The starting design is a nanobody (VHH) modelled against HmoA, a heme-degrading monooxygenase from Variovorax. Every structure and outcome described here is a computational prediction, and none comes from an assay.

Target sequence: MIKHIVMWKLRGETPEQRRQNAGQLAESFHSLRGRIPGLLHLEIGIDTSGVDYACDVVLYSEFASQADLEAYASHPEHLRVKREVGNLRIARHQVDYFTTRLAA

Starting design: QLQLVESGGGLVQAGGSMRLSCAASGTYDIEAAGWHRQAPGKQRELVARIVDGRTKYDDSVKGRFTISRDNTKNTVYLQMNSLKVEDTAVYYCAADLDYDEYTPYDAFPYWGQGTQVTVSS

In silico complex, binder last:
Amino acid sequence: MIKHIVMWKLRGETPEQRRQNAGQLAESFHSLRGRIPGLLHLEIGIDTSGVDYACDVVLYSEFASQADLEAYASHPEHLRVKREVGNLRIARHQVDYFTTRLAA
Amino acid sequence: QLQLVESGGGLVQAGGSMRLSCAASGTYDIEAAGWHRQAPGKQRELVARIVDGRTKYDDSVKGRFTISRDNTKNTVYLQMNSLKVEDTAVYYCAADLDYDEYTPYDAFPYWGQGTQVTVSS
């Protein structure tokens, strides 16, 4: 299993505008549920800290394999989401790592 | 939505030079851009791409073509030198506003309409 974790700073002149933009981004990404092969978990978190060095939003996702993550990158539904989000994302920070998922 | 418009194509003699331009609509921060081409009866293929100043070229154009960008004008260029008849194709600009290294070069979300380049012998 691979964890794909991406944090973005978002466009917006005020914290409220950035929070609204984070909500719009979250709706677009949530629409991927059930449409991406090998996507095991998808979560969008919106920052509540408000500190100057925080990003505005995090994508937390889990994929069954590296191959599934790579297929996601070019998947038509993901490309649709990228177009819907447009230029809202102005900075990206990312960590991807492998983990062994324990049986429930 | 972001729109990409190519320009600079046309007719040129073999051995000549030409510069293609790709202008993005509005004020967008393009993270990744590329040029692709499609010759008659062939599949579209990558020519060159640029991601944060890092470039990659198809082997058939290395040393002859240069991709570059001007961030102040939100424009991507393809300088084509020592042109060959085999370079005849429709050239397409492609871009991504938030590029992930896993994204294949032919799966960018934004594409232009294309500009014809014809190299005569």
């Amino acid at each position: 299993m691979i964890k794909h974790i991406v944090m973005w700073k978002l466009r917006g002149e005020t914290p409220e505008q950035r929070r609204q933009n984070a909500g719009q981004l979250a709706e677009s990404f949530h629409s991927l549920r059930g449409r991406i092969p090998g996507l095991l978990h998808l979560e969008i978190g919106i920052d509540t800290s408000g500190v100057d060095y925080a990003c505005d939003v995090v994508l937390y996702s889990e994929f069954a394999s590296q191959a599934d993550l790579e297929a996601y990158a070019s998947h038509p539904e993901h490309l649709r989401v990228k177009r819907e989000v447009g230029n809202l994302r102005i900075a990206r920070h990312q960590v991807d790592y492998f983990t062994t998922r324990l049986a429930a | 939505q972001l729109q990409l418009v190519e320009s600079g194509g046309g007719l040129v003699q073999a051995g000549g030079s030409m510069r293609l331009s790709c202008a993005a609509s509005g004020t967008y921060d393009i993270e990744a851009a590329g040029w692709h081409r499609q010759a008659p009866g062939k599949q579209r293929e990558l020519v060159a791409r640029i991601v944060d100043g890092r470039t990659k070229y198809d082997d058939s154009v290395k040393g002859r073509f240069t991709i570059s960008r001007d961030n102040t004008k939100n424009t991507v260029y393809l300088q084509m030198n020592s042109l060959k008849v085999e370079d005849t194709a429709v050239y397409y600009c492609a871009a991504d506003l938030d590029y992930d290294e896993y994204t294949p070069y032919d799966a960018f979300p934004y594409w232009g309409q294309g500009t014809q380049v014809t190299v005569s012998s």

Residues are numbered sequentially along each chain, with no antibody numbering scheme. The nanobody meets the target mostly through CDR3, its third binding loop. There, binder Asp96 forms a salt bridge with target Lys82, binder Asp98 with target Arg89 and Arg92, and binder Asp100 with target Arg92. Asp98 also hydrogen-bonds to target Trp8 and makes a backbone hydrogen bond with Lys82.

Further along, the loop lies against the target's helices: binder Tyr102 on Leu69 and Glu70, binder Pro104 and Ala107 on Ser74, binder Pro109 on Lys82, and binder Tyr110 on Arg83. From CDR1, Tyr28 rests on target Asn87 and Asp29 pairs with target Arg11. Each round edits the reference, meaning the best design so far, and is judged against it.

## Round 1: D100L

Binder Asp100, the CDR3 partner of target Arg92, becomes leucine, similar in size but nonpolar. The edit is predicted to weaken binding and is dropped. Leu100 settles against target Tyr72 and Ala73, while binder Glu31 picks up a salt bridge to Arg92 and binder Asp96 packs against target Lys82. These contacts apparently cannot replace a charge pair at position 100.

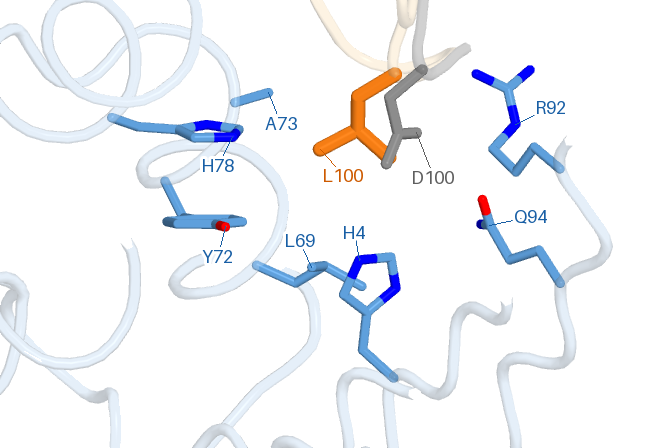
D100L, with the old side chain gray, the new one orange and target residues, including Tyr72, Ala73 and Arg92, blue. The close-ups each come from a single predicted structure, whose polar contacts are dashed; only those that persist from model to model count as bonds in the text.

## Round 2: Y110D

At the end of CDR3, Tyr110 lies against target Arg83, and this edit turns it into aspartate. Predicted affinity is lower, so tyrosine stays. The variant has no reliable pose from which to read contacts. An aromatic ring can lie flat along an arginine, and an opposite charge alone seems a poor substitute.

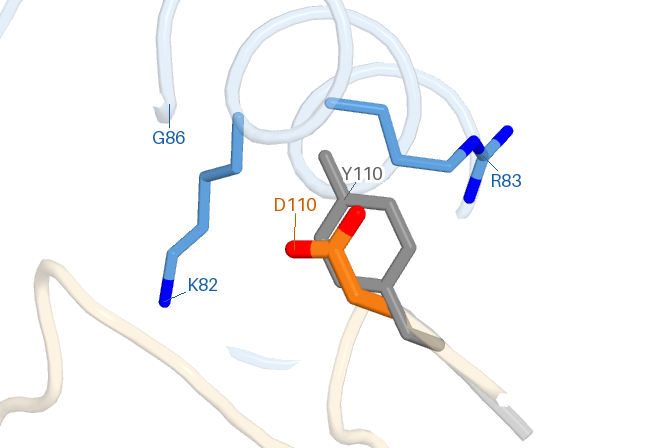
Y110D beside target Lys82, Arg83 and Gly86.

## Round 3: L97Q

Leu97 in CDR3 touches Gly86 and Asn87 in a target loop. With polar glutamine in its place, predicted affinity is essentially unchanged, and the reference keeps leucine. Gln97 retains the Gly86 contact but not the one with Asn87, which suggests that a hydrophobic side chain is not essential here.

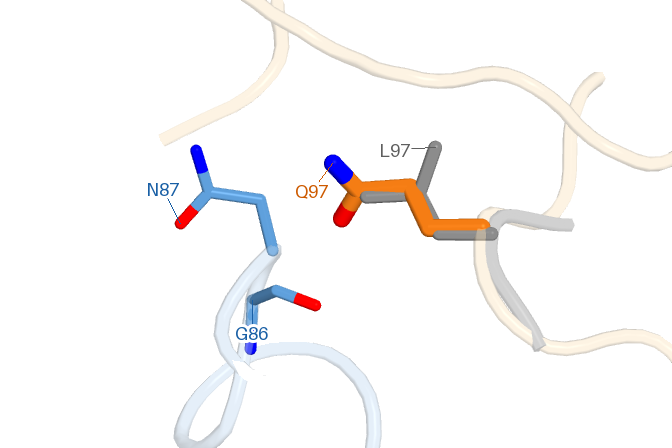
L97Q next to target Gly86 and Asn87.

## Round 4: A107Y

The small Ala107 of CDR3, which sits against target Ser74, is enlarged to tyrosine. This variant is predicted to bind far more weakly and is set aside. It cannot be placed on the target with confidence. Most likely, a space suited to a methyl group has no room for a ring.

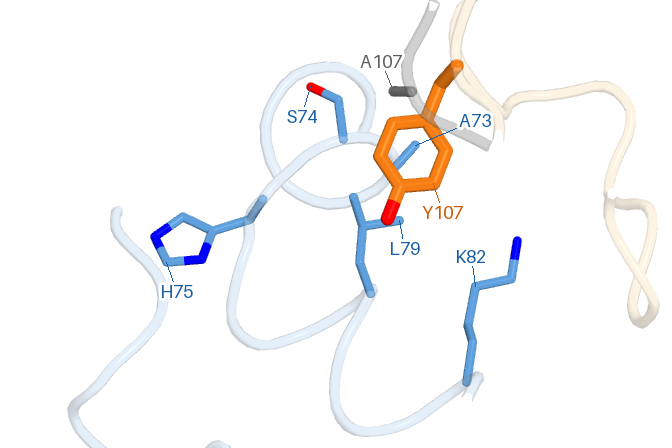
A107Y laid onto the earlier design's pose, near target Ala73, Ser74 and Leu79.

## Round 5: E101P

Glu101 in CDR3 has no lasting contact with the target and is replaced by proline. The edit is predicted to strengthen binding, and the variant becomes the reference. Pro101 only grazes target Gln94, and binder Leu97 loses its contact with target Gly86, so contacts explain little. Proline restricts the backbone and may help hold the loop in its bound shape, though removing a charge could also matter.

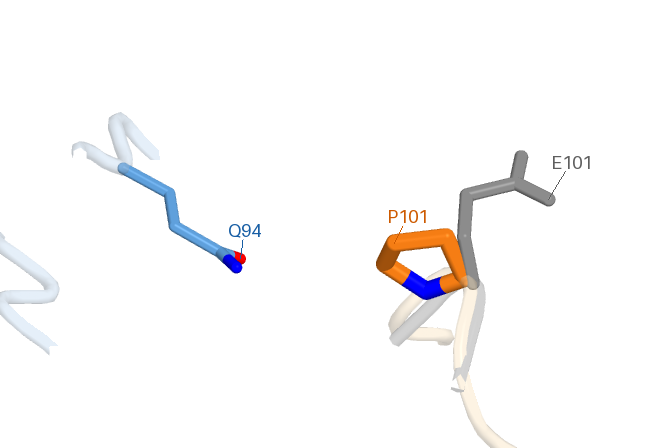
E101P with target Gln94.

## Round 6: Y110Q

Binder Tyr110, still resting on target Arg83, is changed to glutamine. Predicted affinity is much lower, and the edit is discarded. No dependable pose emerges. Glutamine can form hydrogen bonds, as tyrosine can, so the missing feature is probably the broad ring.

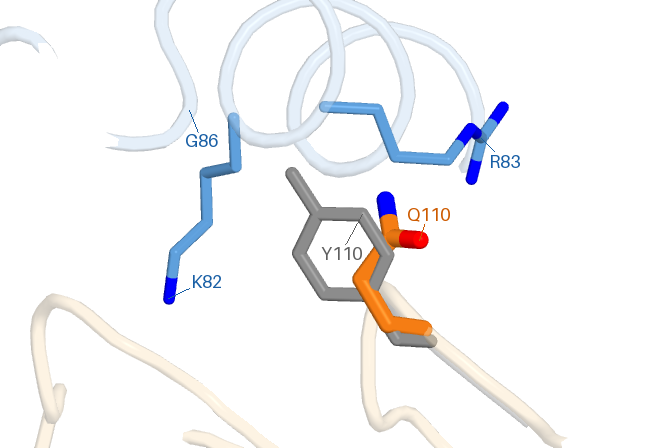
Y110Q near target Lys82, Arg83 and Gly86.

## Round 7: L97F

Phenylalanine replaces binder Leu97, which now touches only target Asn87. The variant is predicted to bind more weakly, so leucine remains. Phe97 makes no sustained contact with the target. Since flexible glutamine is tolerated here, the rigid, bulkier ring may simply fit poorly beside the target loop.

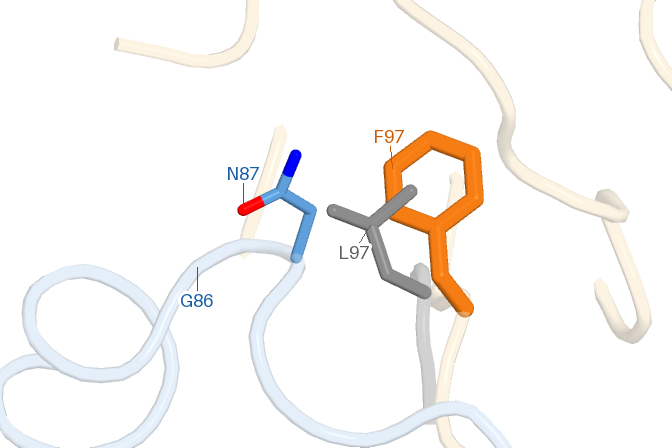
L97F beside target Gly86 and Asn87.

## Round 8: Y28L

In CDR1, Tyr28 leans on target Asn87 and is swapped for leucine. Predicted binding stays about level, and the reference is unchanged. Leu28 leaves Asn87 and just brushes target Arg11, so the tyrosine's contact appears to contribute little.

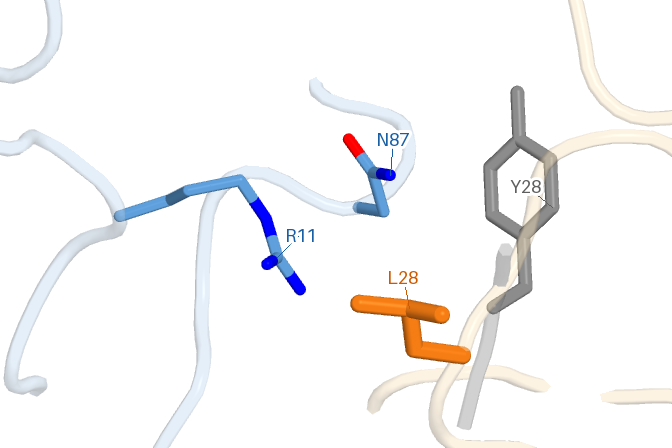
Y28L with target Arg11 and Asn87.

## Round 9: Y110A

This edit trims binder Tyr110 to alanine, removing the ring that meets target Arg83. It is predicted to weaken binding greatly and is not kept. The pose is uncertain, but alanine adds neither charge nor bulk, so the result points to the loss of the tyrosine side chain itself.

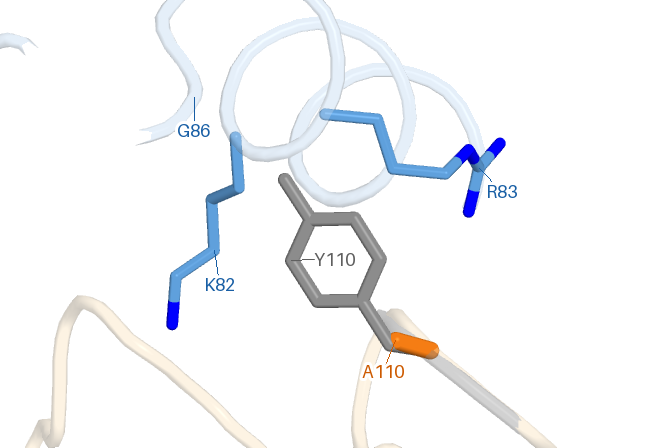
Y110A laid onto the earlier design's pose, by target Lys82, Arg83 and Gly86.

## Round 10: P104R

Pro104 in CDR3 rests against target Ser74 and becomes arginine. Predicted affinity is much higher, and this variant, which also carries Pro101, is the new reference. Arg104 keeps the packing on Ser74 and adds a backbone hydrogen bond to it. Proline has a constrained backbone and no amide hydrogen, so replacing it may allow that bond to form. How much the arginine side chain adds is unclear from this round alone.

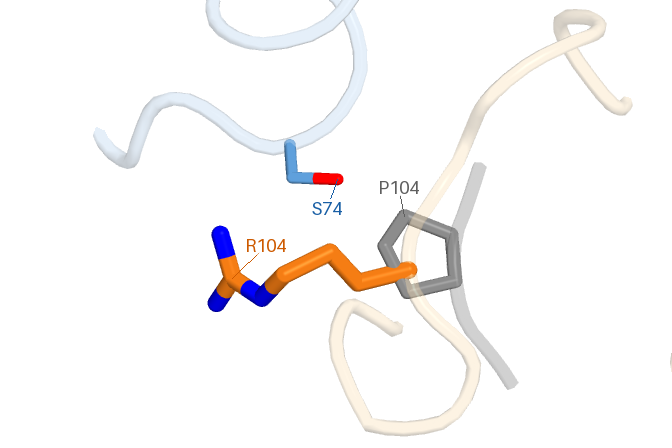
P104R with target Ser74.

## Round 11: R104D

Binder Arg104, packed against and hydrogen-bonded to target Ser74, is changed to aspartate, reversing its charge. The edit is predicted to weaken binding, and arginine is retained. Asp104 holds no stable contact with the target. Because aspartate also has an amide hydrogen, a freed backbone seems insufficient to secure the bond, and arginine's length or charge probably helps seat this stretch.

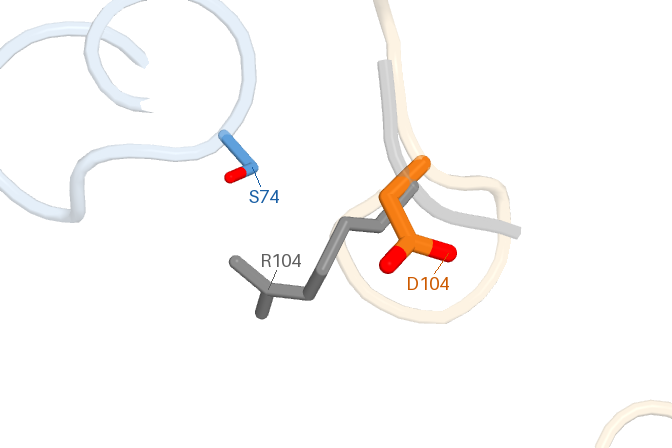
R104D beside target Ser74.

## Round 12: D100H

In the current reference, binder Asp100 touches target His78 as well as pairing with target Arg92. With histidine there, predicted affinity is lower, and aspartate stays. His100 hydrogen-bonds to target His4 and packs against it, Ala73 and His78, but the salt bridge is gone. As with leucine, new contacts seem to be worth less than the negative charge.

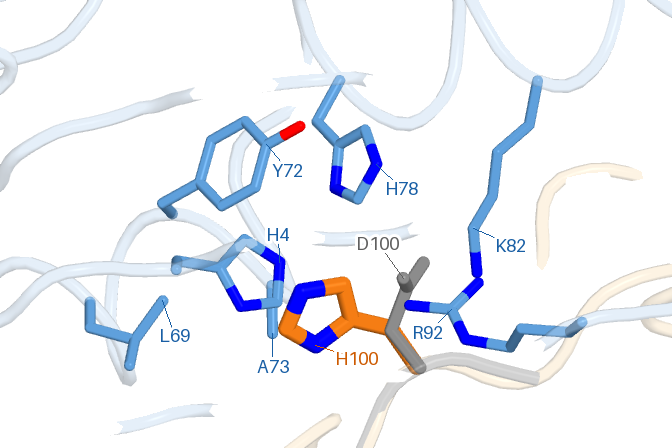
D100H among target residues including His4, Ala73, His78 and Arg92.

## Round 13: P109N

Pro109 in CDR3 lies on target Lys82 and makes a backbone hydrogen bond with target Arg83. Asparagine takes its place. The variant is predicted to bind much more weakly and is dropped. Its position on the target is unresolved. The proline ring plausibly offers a nonpolar surface to the lysine's carbon chain while also positioning the neighboring binder Tyr110.

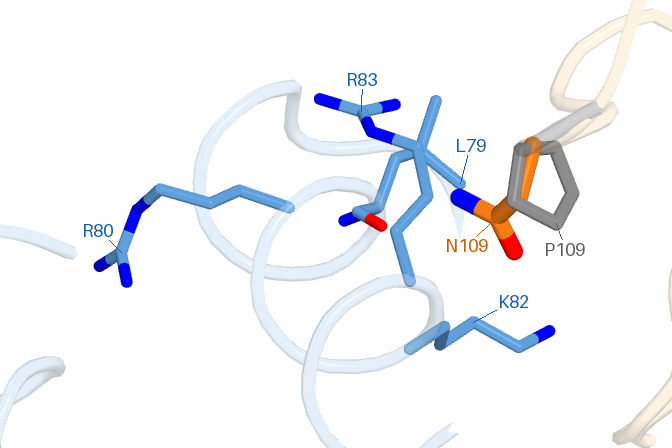
P109N laid onto the earlier design's pose, near target Leu79, Lys82 and Arg83.

## Round 14: E31D

Glu31 in CDR1, which has no persistent target contact, is shortened by one methylene to aspartate. The design is predicted to bind more tightly and becomes the reference, keeping Pro101 and Arg104. Asp31 has no persistent contact either, so the contacts do not explain the gain. An indirect effect on loop shape or charge placement is possible.

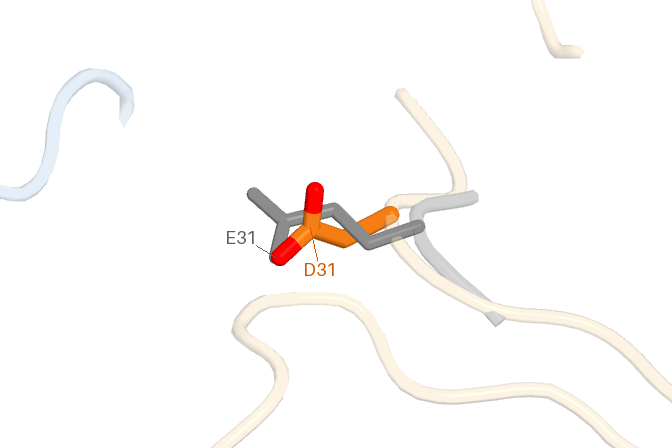
E31D, with no target residue close enough to be drawn.

## Round 15: Y110Q

Glutamine again replaces binder Tyr110 at target Arg83, this time with binder Asp31 present. Predicted affinity is far lower, and the reference stands. Gln110 only skims Arg83, supporting the idea that this arginine needs a broad surface to rest on.

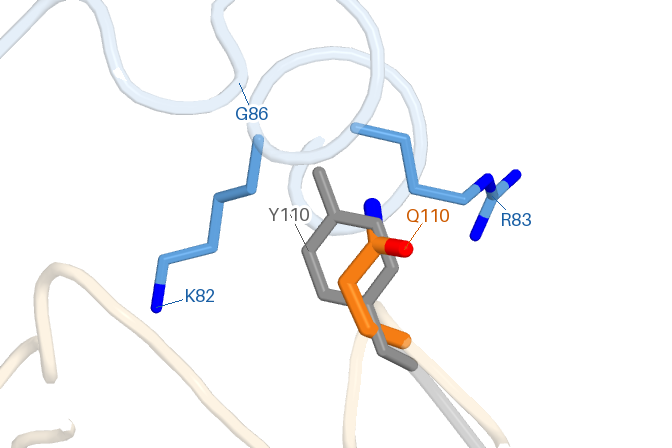
Y110Q alongside target Lys82, Arg83 and Gly86.

## Round 16: D100F

Binder Asp100 now forms salt bridges with target Lys82 and Arg92 and still touches His78. Changing it to phenylalanine is predicted to weaken binding, so the edit is not carried forward. Phe100 packs among target His4, Leu69, Tyr72, Ala73 and His78, and binder Asp96 gains packing on Lys82. However, binder Pro101 parts from target Gln94, and binder Tyr102 from Leu69. The ring finds room, but apparently at the price of the charge pairs and its neighbors' fit.

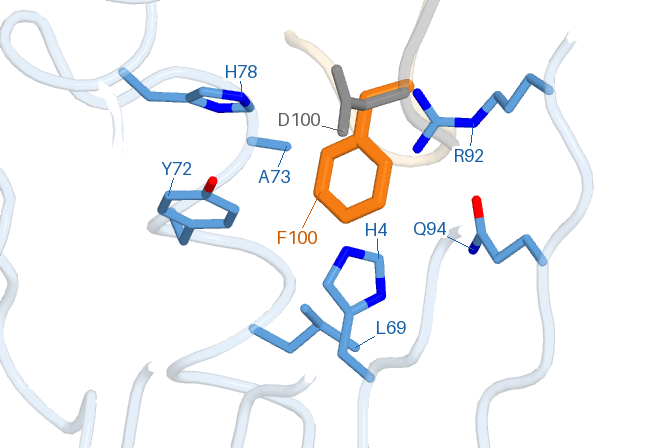
D100F among target residues including His4, Leu69, Tyr72, Ala73 and His78.

## Round 17: D100P

The same binder Asp100, engaged with target His78, Lys82 and Arg92, becomes proline. This variant is predicted to bind far more weakly and is discarded. Pro100 makes only glancing contact with target Arg92 and Gln94. Binder Asp98 loses its backbone hydrogen bond to Lys82, and binder Pro101 and Tyr102 lose their packing on target Gln94 and Leu69, respectively.

Some contacts are gained: binder Asp29 pairs with target Arg11, binder Asp96 packs against Lys82, and binder Tyr99 makes a backbone hydrogen bond with Arg92. Proline probably distorts the loop as well as removing the charge, which would explain a larger loss than with the other replacements here.

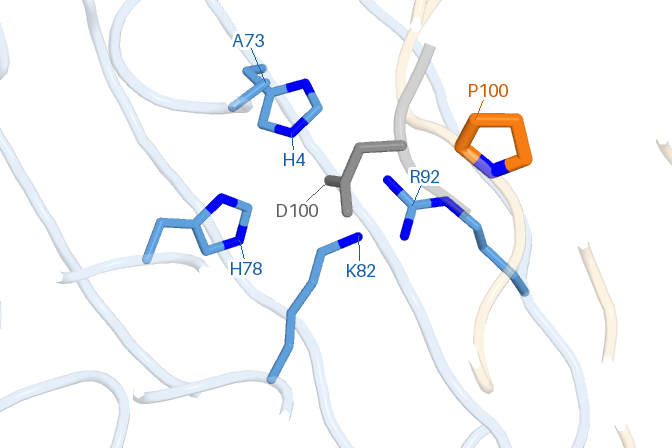
D100P near target residues including His78, Lys82 and Arg92.

## The best design and what the target wants

The best design is the reference from round 14. It carries E31D, E101P and P104R and is predicted to bind far more tightly than the start, with a confidently modelled interface.

Final design: QLQLVESGGGLVQAGGSMRLSCAASGTYDIDAAGWHRQAPGKQRELVARIVDGRTKYDDSVKGRFTISRDNTKNTVYLQMNSLKVEDTAVYYCAADLDYDPYTRYDAFPYWGQGTQVTVSS

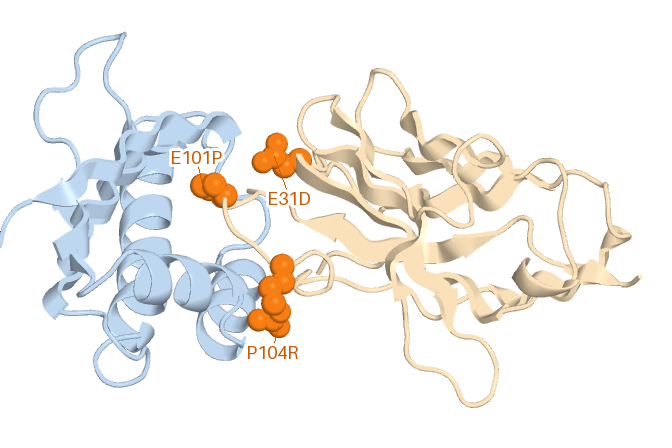
The whole final complex, with the target pale blue, the binder pale orange and the side chains that differ from the start as orange spheres.

The predictions favor a CDR3 that brings acidic side chains to target Lys82, Arg89 and Arg92. At binder position 100, aspartate outranks leucine, histidine, phenylalanine and especially proline. Binder Asp96 and Asp98 share this charged network, and binder Tyr102 hydrogen-bonds to target Gln66 and Asp96, although no edit tests those binder residues.

Along the target's helices, the predictions favor a close fit: a small alanine at binder position 107, proline at 109 against Lys82, and tyrosine at 110 against Arg83. Arginine is preferred at binder position 104, where it engages target Ser74. Binder Pro101 and Asp31 are also favored, probably for indirect reasons, while position 28 tolerates leucine and position 97 tolerates glutamine.

The changes to avoid in the binder are trading the charge at 100 for packing, placing a bulky ring at 97 or 107, putting aspartate at 104, and removing the ring at 109 or 110. Proline has to be judged site by site: within this one loop, the predictions favor it at 101 and 109 and disfavor it at 100 and 104.